Designing an antibody Fv against ThiS

Our target is the bacterial sulfur carrier protein ThiS: MKILLNNRSEFFDADCLTISEIMESKSFKFRMLVVRLNDKLVKKEDYDTTPVKEGDDLKIIHLVSGG

And here is the antibody Fv we start from: VH: EVQLLESGGGLEQPGGSLRLSCVVSGFYSDVDTANWVRQAPGKGLEWVAIILLLINEKYHADSVKGRFTISRDDSKNTLFLQMNNLRAEDTAVYYCTTGAQLSDSDVKVFWGQGTLVTVSS VL: DIVMTQSPLSLPVSPGEPASISCRSTQSLLDDGYNYLDWYLQKPGQSPQLLIYLASNRDSGVPDRFSGSGSGTYFTLKISRVEAEDFGVYYCVQIHNFRSTFGQGTKLEIK

In silico complex, binder last:
């Protein structure tokens, strides 16, 4: 499938992945402050069960040092 | 690499306005957050505002809320701080800073050189 | 807001000696196995530079004489042997939420 991940086109060799599976694939192992799928907030408790599919717009935002 | 250049500082009277700019140069496109941080002469660091660049969400310190606004020009890789109703206690060097965390072990943080804002009668 | 308190505020040391700086927060910075606390150094006349992120990770290019430790509400930065380029003001900062807060700073100075 092909999706937007943080405004970049990304390809995954699967028809569907959960948000958790995408995070594992990208080595996102630190705290995620905000996750939005197609402009809708996804809570941490739903990461394991929320499917991401072809053409979806996924944004995963980390809090980074810099004040 | 990535460089941040602040401008727009200067001398202003109380109640006046200034607009600070921060130009982000280089091809580093994975910036997650941007901040303004200030330092009054001889004092410590104080966070002023943050923008979450991917979703355009903005937060401001209580000391500046309603007076200062962080913003971004998407077309010019430029961050702004609009400063209205200036007070003497706003006198400081203002830094812009950007950050991205690419993995647990790969963090990129950049700070500008700062621009001085002086507010006095 | 989360208040960050550093100790000491001034630390005179001679080059070659160890140094230790502490930082306390009014709320736990531990979440999902990570401590959301960073350490900065501001050398005279310069912008702040990142030293340690997430309590214990050295930023790229930071010498291994710098180490960070601690968890929850109490954190320590240690310099095993102070070098001439290490003098300046050290800040801890919490990044546990969008409203970052800095400690007051610790001035490391020649004595």
């Amino acid at each position: 499938m092909k999706i937007l991940l943080n405004n970049r086109s990304e390809f995954f060799d699967a028809d569907c992945l959960t948000i958790s599976e995408i995070m594992e694939s990208k080595s996102f192992k630190f705290r995620m402050l905000v996750v939005r799928l197609n402009d809708k907030l996804v809570k941490k408790e739903d990461y394991d069960t929320t499917p991401v599919k072809e053409g979806d717009d996924l944004k995963i935002i980390h809090l980074v040092s810099g004040g | 690499e990535v460089q941040l250049l602040e401008s727009g500082g200067g001398l202003e009277q109380p109640g006046g306005s200034l607009r600070l700019s921060c130009v982000v140069s280089g091809f580093y496109s994975d910036v997650d957050t941007a901040n303004w941080v200030r330092q009054a002469p001889g004092k410590g660091l104080e966070w002023v505002a943050i923008i979450l660049l991917l979703i355009n969400e903005k937060y401001h310190a209580d000391s500046v809320k309603g007076r200062f606004t962080i913003s971004r020009d998407d077309s010019k890789n430029t961050l702004f701080l609009q400063m209205n109703n200036l007070r003497a206690e706003d006198t400081a060097v203002y830094y812009c800073t950007t950050g991205a965390q690419l993995s647990d072990s790969d963090v990129k943080v950049f700070w500008g050189q700062g621009t001085l804002v002086t507010v006095s009668s | 807001d989360i208040v960050m308190t550093q100790s000491p505020l001034s630390l005179p040391v001679s080059p070659g000696e160890p140094a230790s700086i502490s930082c306390r927060s009014t709320q736990s910075l531990l979440d999902d196995g990570y401590n959301y606390l960073d350490w900065y150094l501001q050398k005279p006349g310069q912008s702040p530079q990142l030293l340690i992120y997430l309590a214990s990770n050295r930023d790229s290019g930071v010498p291994d004489r710098f180490s960070g430790s601690g968890s929850g509400t109490y954190f320590t930065l240690k310099i095993s042997r102070v070098e001439a380029e290490d003098f300046g003001v050290y800040y801890c900062v919490q990044i546990h939420n969008f409203r970052s807060t800095f400690g007051q700073g610790t001035k490391l100075e020649i004595k």

The site takes in target strand residues around V34, R36 and K59 to L63, the loop from K29 to M32, and the tail from V64 to G67, along with N6, N7 and the stretch around K44. Numbering is sequential along each chain. Binder residues are always labelled heavy or light, and unlabelled ones are the target's.

At the outset, heavy L54 and heavy I55 rest on I61, heavy E57 forms a salt bridge with R36, and light D38 and light Y40 hydrogen-bond to S65. Nothing here is measured in a lab: every structure and outcome is a computed prediction. Each mutant is built on the best design so far, the incumbent.

With heavy E57M, A100L and S103T and light D38G, the predicted complex seems more loosely bound. No reliable pose emerges. The acids that met R36 and S65 are both gone, a plausible cost, and we keep the starting design.

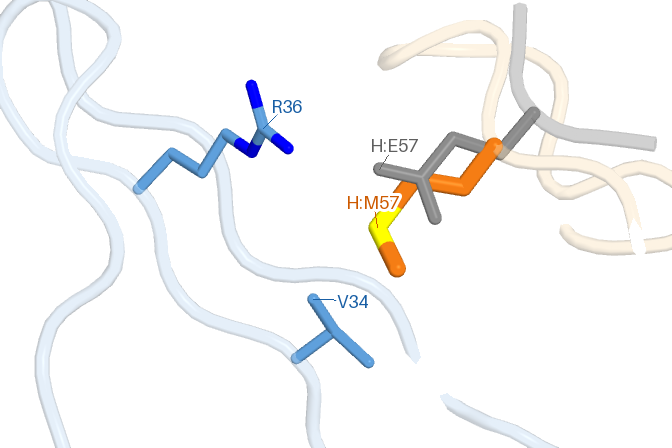
Heavy E57M near target V34 and R36, with the old side chain gray, the new one orange and target residues blue. Here and below, any dashes link polar atoms that lie close in one sampled model; the discussion ignores those that don't recur across predictions.

With heavy L54G and I55W and light I95V in place, the binder is predicted to underperform the incumbent. Its placement is uncertain. Trimming heavy L54, which lay on N6 and I61, and light I95, which lay on S65, may sacrifice packing, but we cannot separate the substitutions.

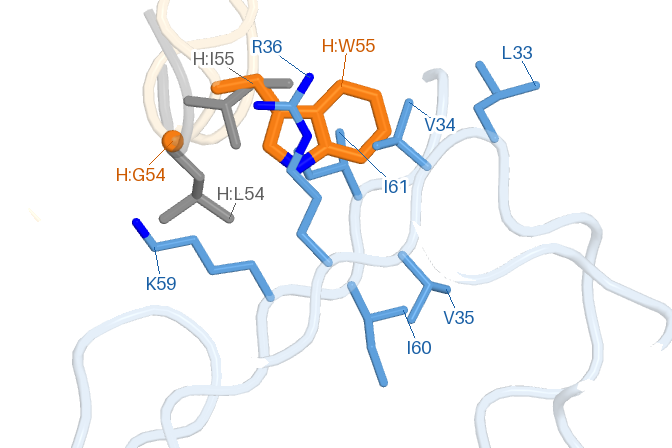
Heavy I55W and L54G, laid onto the earlier pose, near target V34, R36, K59 and I61.

With heavy D32E and I55W, the modelled binder appears to outbind the incumbent, and takes its place. Heavy D32 only grazed H62; the longer glutamate hydrogen-bonds to its side chain and backbone and lies against I61. The broad tryptophan keeps the isoleucine's contacts with R36 and I61 and adds V34 and K59. The pose shifts, and light D32 loses its salt bridge to K44. Since the previous mutant also carried this tryptophan, its companions evidently matter.

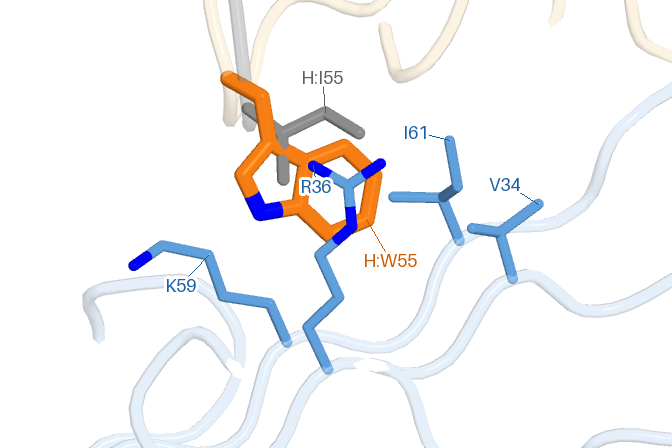
Heavy I55W with target V34, R36, K59 and I61.

With heavy S29T and light D32E and L54F, the predicted complex seems far more loosely bound. The original residues met R8, K44 and R31 respectively. A longer acid might misplace light D32's hydrogen bond to the K44 backbone, but without a dependable pose that is conjecture.

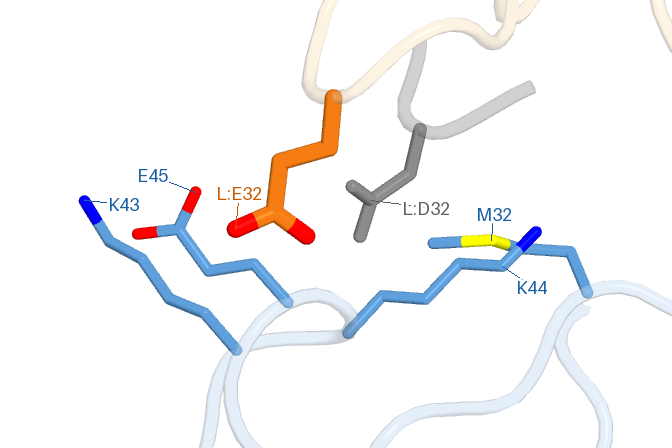
Light D32E near target M32, K43, K44 and E45.

Carrying heavy L52G and light D38S, the binder falls far below the incumbent in the prediction. It cannot be placed with confidence. Glycine has no side chain to lay on I61, and serine may be too short to reproduce the aspartate's hydrogen bonds to S65.

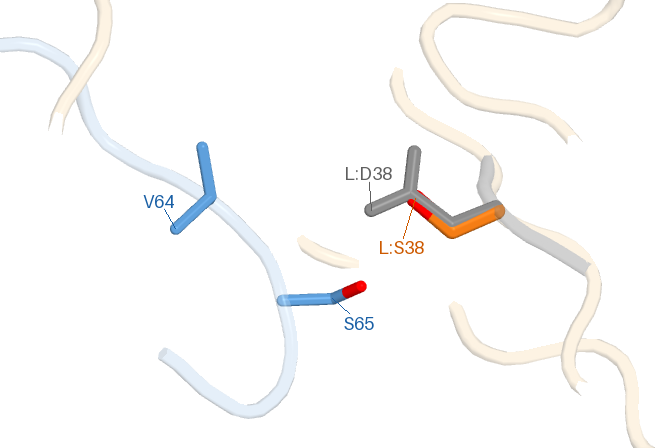
Light D38S, laid onto the earlier pose, near target V64 and S65.

With light Y36F, D38N and L54R, the modelled binder appears to underperform the incumbent. Again the pose is unresolved. Light Y36 sat on M32 and loses only its hydroxyl. Likelier costs are neutralizing the acid beside S65 and putting a positive charge where leucine touched R31.

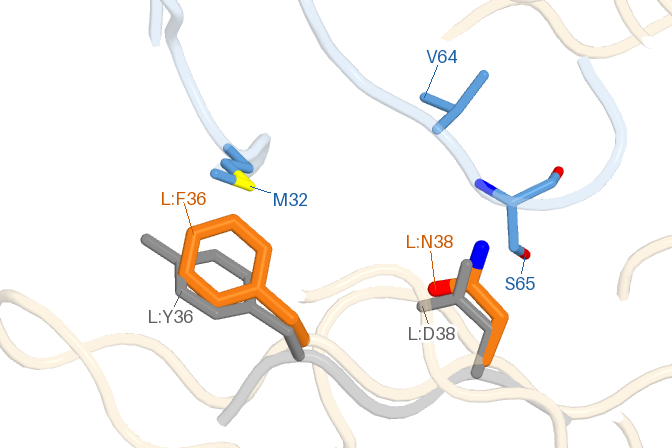
Light D38N and Y36F, laid onto the earlier pose, near target M32, V64 and S65.

With heavy S105D and light D31Y and N97L, the predicted complex seems more tightly bound, so we carry all three forward. Neither light residue had a steady contact before. Now the leucine settles on V34, a natural hydrophobic pairing, and the tyrosine brushes L33 and L41 to K43. Heavy 105 trades a faint touch on S27 for one on the oppositely charged R31. The pose also shifts, giving heavy W55 hydrogen bonds to N6, N7 and I60, so the gain may be partly indirect.

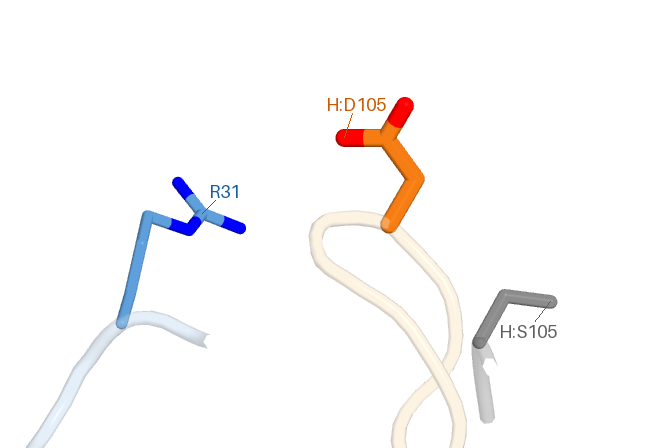
Heavy S105D near target R31, with the old binder laid onto the new pose.

With heavy W55V and S103L and light I95Y in place, the binder is predicted to roughly match the incumbent, which stays. The small valine keeps K59 and I61 but gives up V34, R36 and I60, and heavy L103 finds no steady partner. The tyrosine spreads along L63 to G66, where isoleucine met only S65. Perhaps gain and loss cancel.

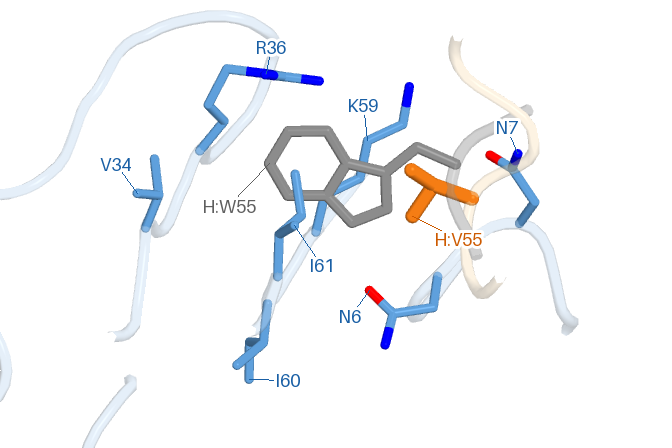
Heavy W55V with target N6, N7, V34, R36 and K59 to I61.

With light Y34L, Y36Q and V93Y, the modelled binder appears to outbind the incumbent, and replaces it. Light L34 keeps R31 and adds M32, whose flexible, nonpolar side chain suits leucine. Light Q36 leaves M32 and only skims L63, while light Y93 exchanges packing on G67 for glancing contact with S65 and G66. Elsewhere, the heavy L54 backbone gains a hydrogen bond to N7. These mixed changes only partly explain the result.

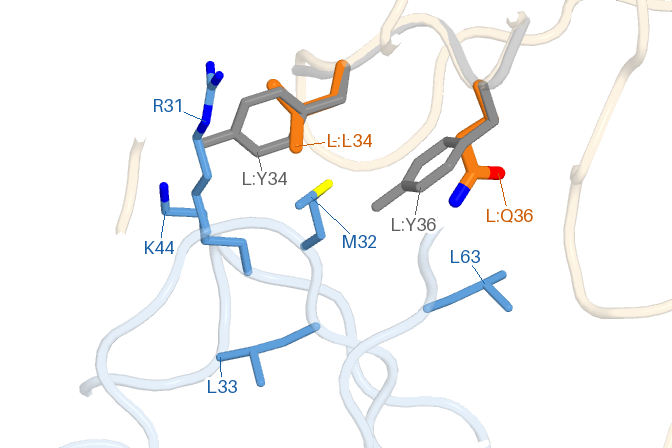
Light Y34L and Y36Q with target R31, M32, L33, K44 and L63.

With heavy W55M and light D32E and I95T, the predicted complex seems much more loosely bound. We have no trustworthy pose. The ring spanning the target's strands is gone, the acid at K44 is lengthened again, and a small polar residue replaces isoleucine against L63 and V64. Any of these could hurt.

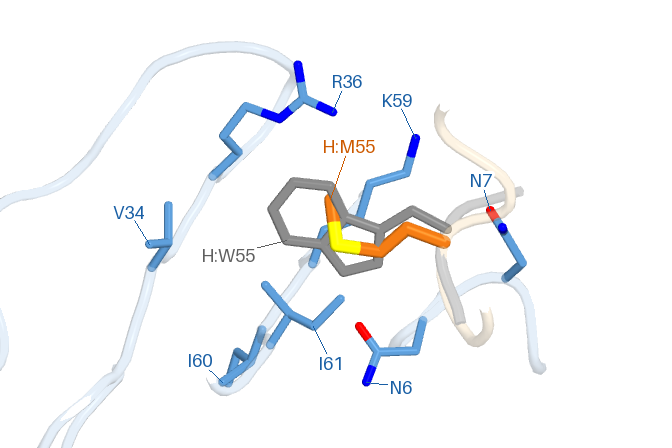
Heavy W55M, laid onto the earlier pose, near target N6, N7, V34, R36 and K59 to I61.

Given heavy E32P, Y59R and S103A, the binder is predicted to trail the incumbent badly. Its position is unclear, but proline cannot supply the glutamate's hydrogen bonds to H62, and arginine may be repelled by R36, which the tyrosine grazed.

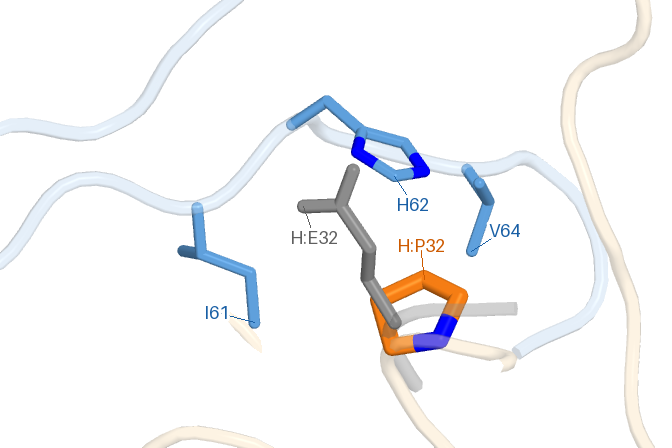
Heavy E32P near target I61, H62 and V64.

With heavy N35Q, L52E and W55F and light Y53W, the modelled binder appears to fall far short of the incumbent. Lacking a firm pose, we can only infer why. Phenylalanine has no ring nitrogen to bond with N6, glutamate brings charge near the nonpolar I61, and glutamine may overreach heavy N35's hydrogen bond to the G66 backbone.

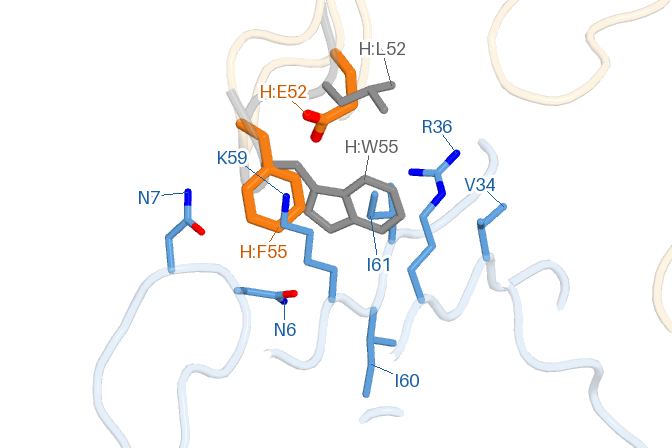
Heavy W55F and L52E near target N6, N7, V34, R36 and K59 to I61.

With heavy E32Y and D104I, the predicted complex seems far more loosely bound. The tyrosine still touches H62 but loses the glutamate's hydrogen bonds and its contact with I61. Heavy 104 loses its backbone hydrogen bond to R31, and light Y40 lets go of S65. Bulk seems a poor replacement for these polar links.

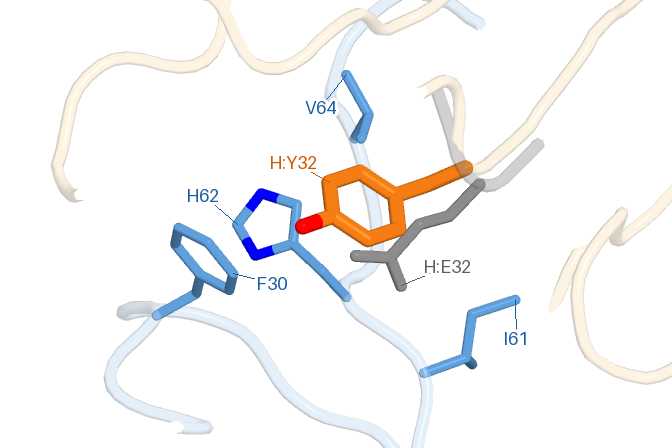
Heavy E32Y with target F30, I61, H62 and V64.

With heavy N56I and V107N and light L54F in place, the binder is predicted to underperform the incumbent by a wide margin. Heavy 56 still just brushes N7. Heavy 107 swaps packing on M32 and V64 for hydrogen bonds to S65, while light F54 keeps M32 and adds V64. The new bonds may not repay the losses, which include heavy E32's hold on the H62 backbone.

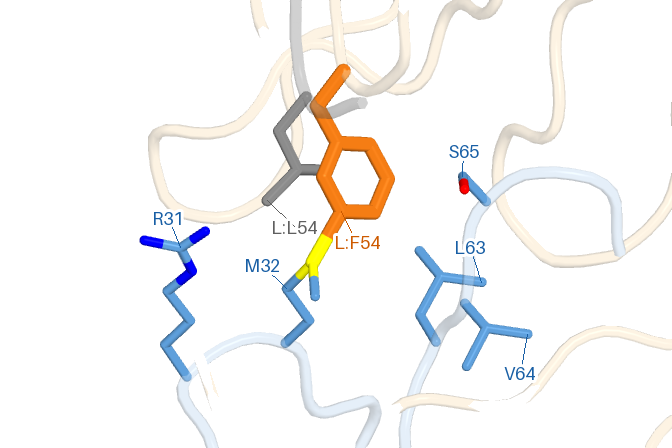
Light L54F with target R31, M32 and L63 to S65.

With heavy L52H and light L34F and I95M, the modelled binder appears to lag far behind the incumbent. The histidine bonds to the H62 backbone while heavy E32 loses that link, suggesting competition. Light F34 keeps the leucine's partners, but light M95 retains only S65, giving up the nonpolar L63 and V64.

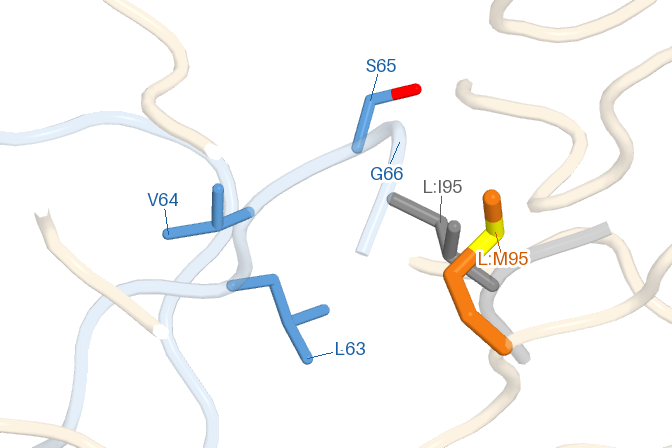
Light I95M with target L63 to G66.

With heavy A34V and V107I and light G33D and I95L, the predicted complex seems more tightly bound, and this becomes the incumbent. Light L95 holds L63 and V64 but leaves S65, and heavy I107 holds M32 but leaves V64. Heavy V34 merely skims G66, and light 33 still has no steady partner. Nonpolar pairings survive, but the contacts do not explain the gain.

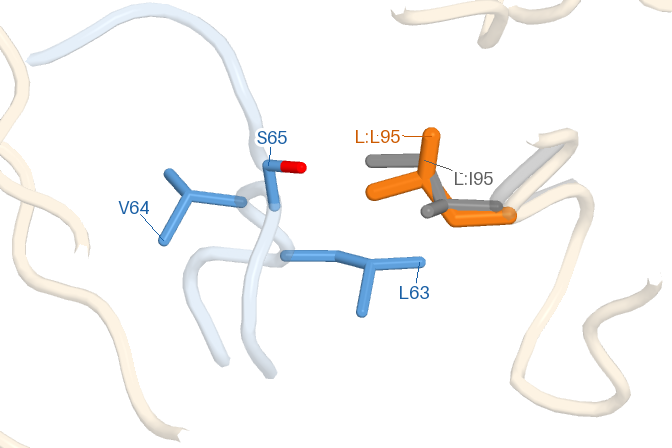
Light I95L with target L63, V64 and S65.

With heavy N35F and G99I and light F98Y in place, the binder is predicted to do far worse than the incumbent. Heavy 35 loses its hydrogen bond to G66, heavy 99 no longer brushes G66 and G67, and light 98 loses I61. The pose shifts, and heavy W55 loses its bonds to N6 and N7. The added bulk may crowd the target's tail.

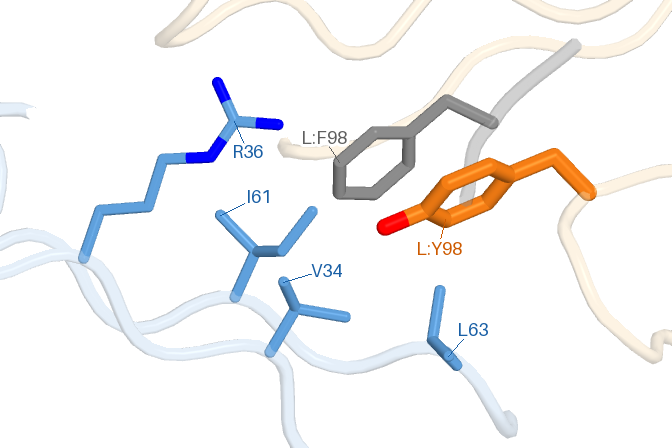
Light F98Y with target V34, R36, I61 and L63.

Our best design, then, carries heavy D32E, A34V, I55W, S105D and V107I with light D31Y, G33D, Y34L, Y36Q, V93Y, I95L and N97L. It is predicted to be far better than the start, with a confidently modelled interface.

Here is its sequence: VH: EVQLLESGGGLEQPGGSLRLSCVVSGFYSDVETVNWVRQAPGKGLEWVAIILLLWNEKYHADSVKGRFTISRDDSKNTLFLQMNNLRAEDTAVYYCTTGAQLSDDDIKVFWGQGTLVTVSS VL: DIVMTQSPLSLPVSPGEPASISCRSTQSLLYDDLNQLDWYLQKPGQSPQLLIYLASNRDSGVPDRFSGSGSGTYFTLKISRVEAEDFGVYYCYQLHLFRSTFGQGTKLEIK

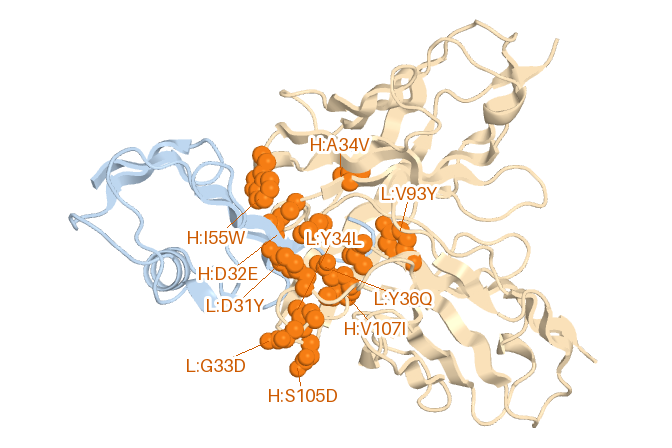
The final complex, target pale blue and binder pale orange, with side chains that differ from the start as orange spheres.

So what does ThiS want? The substitutions came in groups, so each preference is an inference. Along the strands, the predictions favor glutamate at heavy 32 to hydrogen-bond with H62, and hydrophobic cover for V34, I61 and L63 from heavy L52, heavy W55, light L97 and light F98. Valine at heavy 55 is tolerated in one combination. Around M32 they favor aliphatic residues at heavy 107, light 34 and light 54. They also favor acids facing the basic residues: heavy E57 at R36 and K59, heavy D104 and D105 at R31, and light D32 at K44.

For the tail, the predictions favor light D38 and light Y40 bonding to S65, heavy N35 bonding to G66, and a residue such as leucine at light 95 to cover L63 and V64. They argue against replacing light D38 or heavy L52, lengthening light D32, losing heavy E32's hydrogen bonds, or putting bulk at heavy 35 and heavy 99, beside the target's terminal glycines.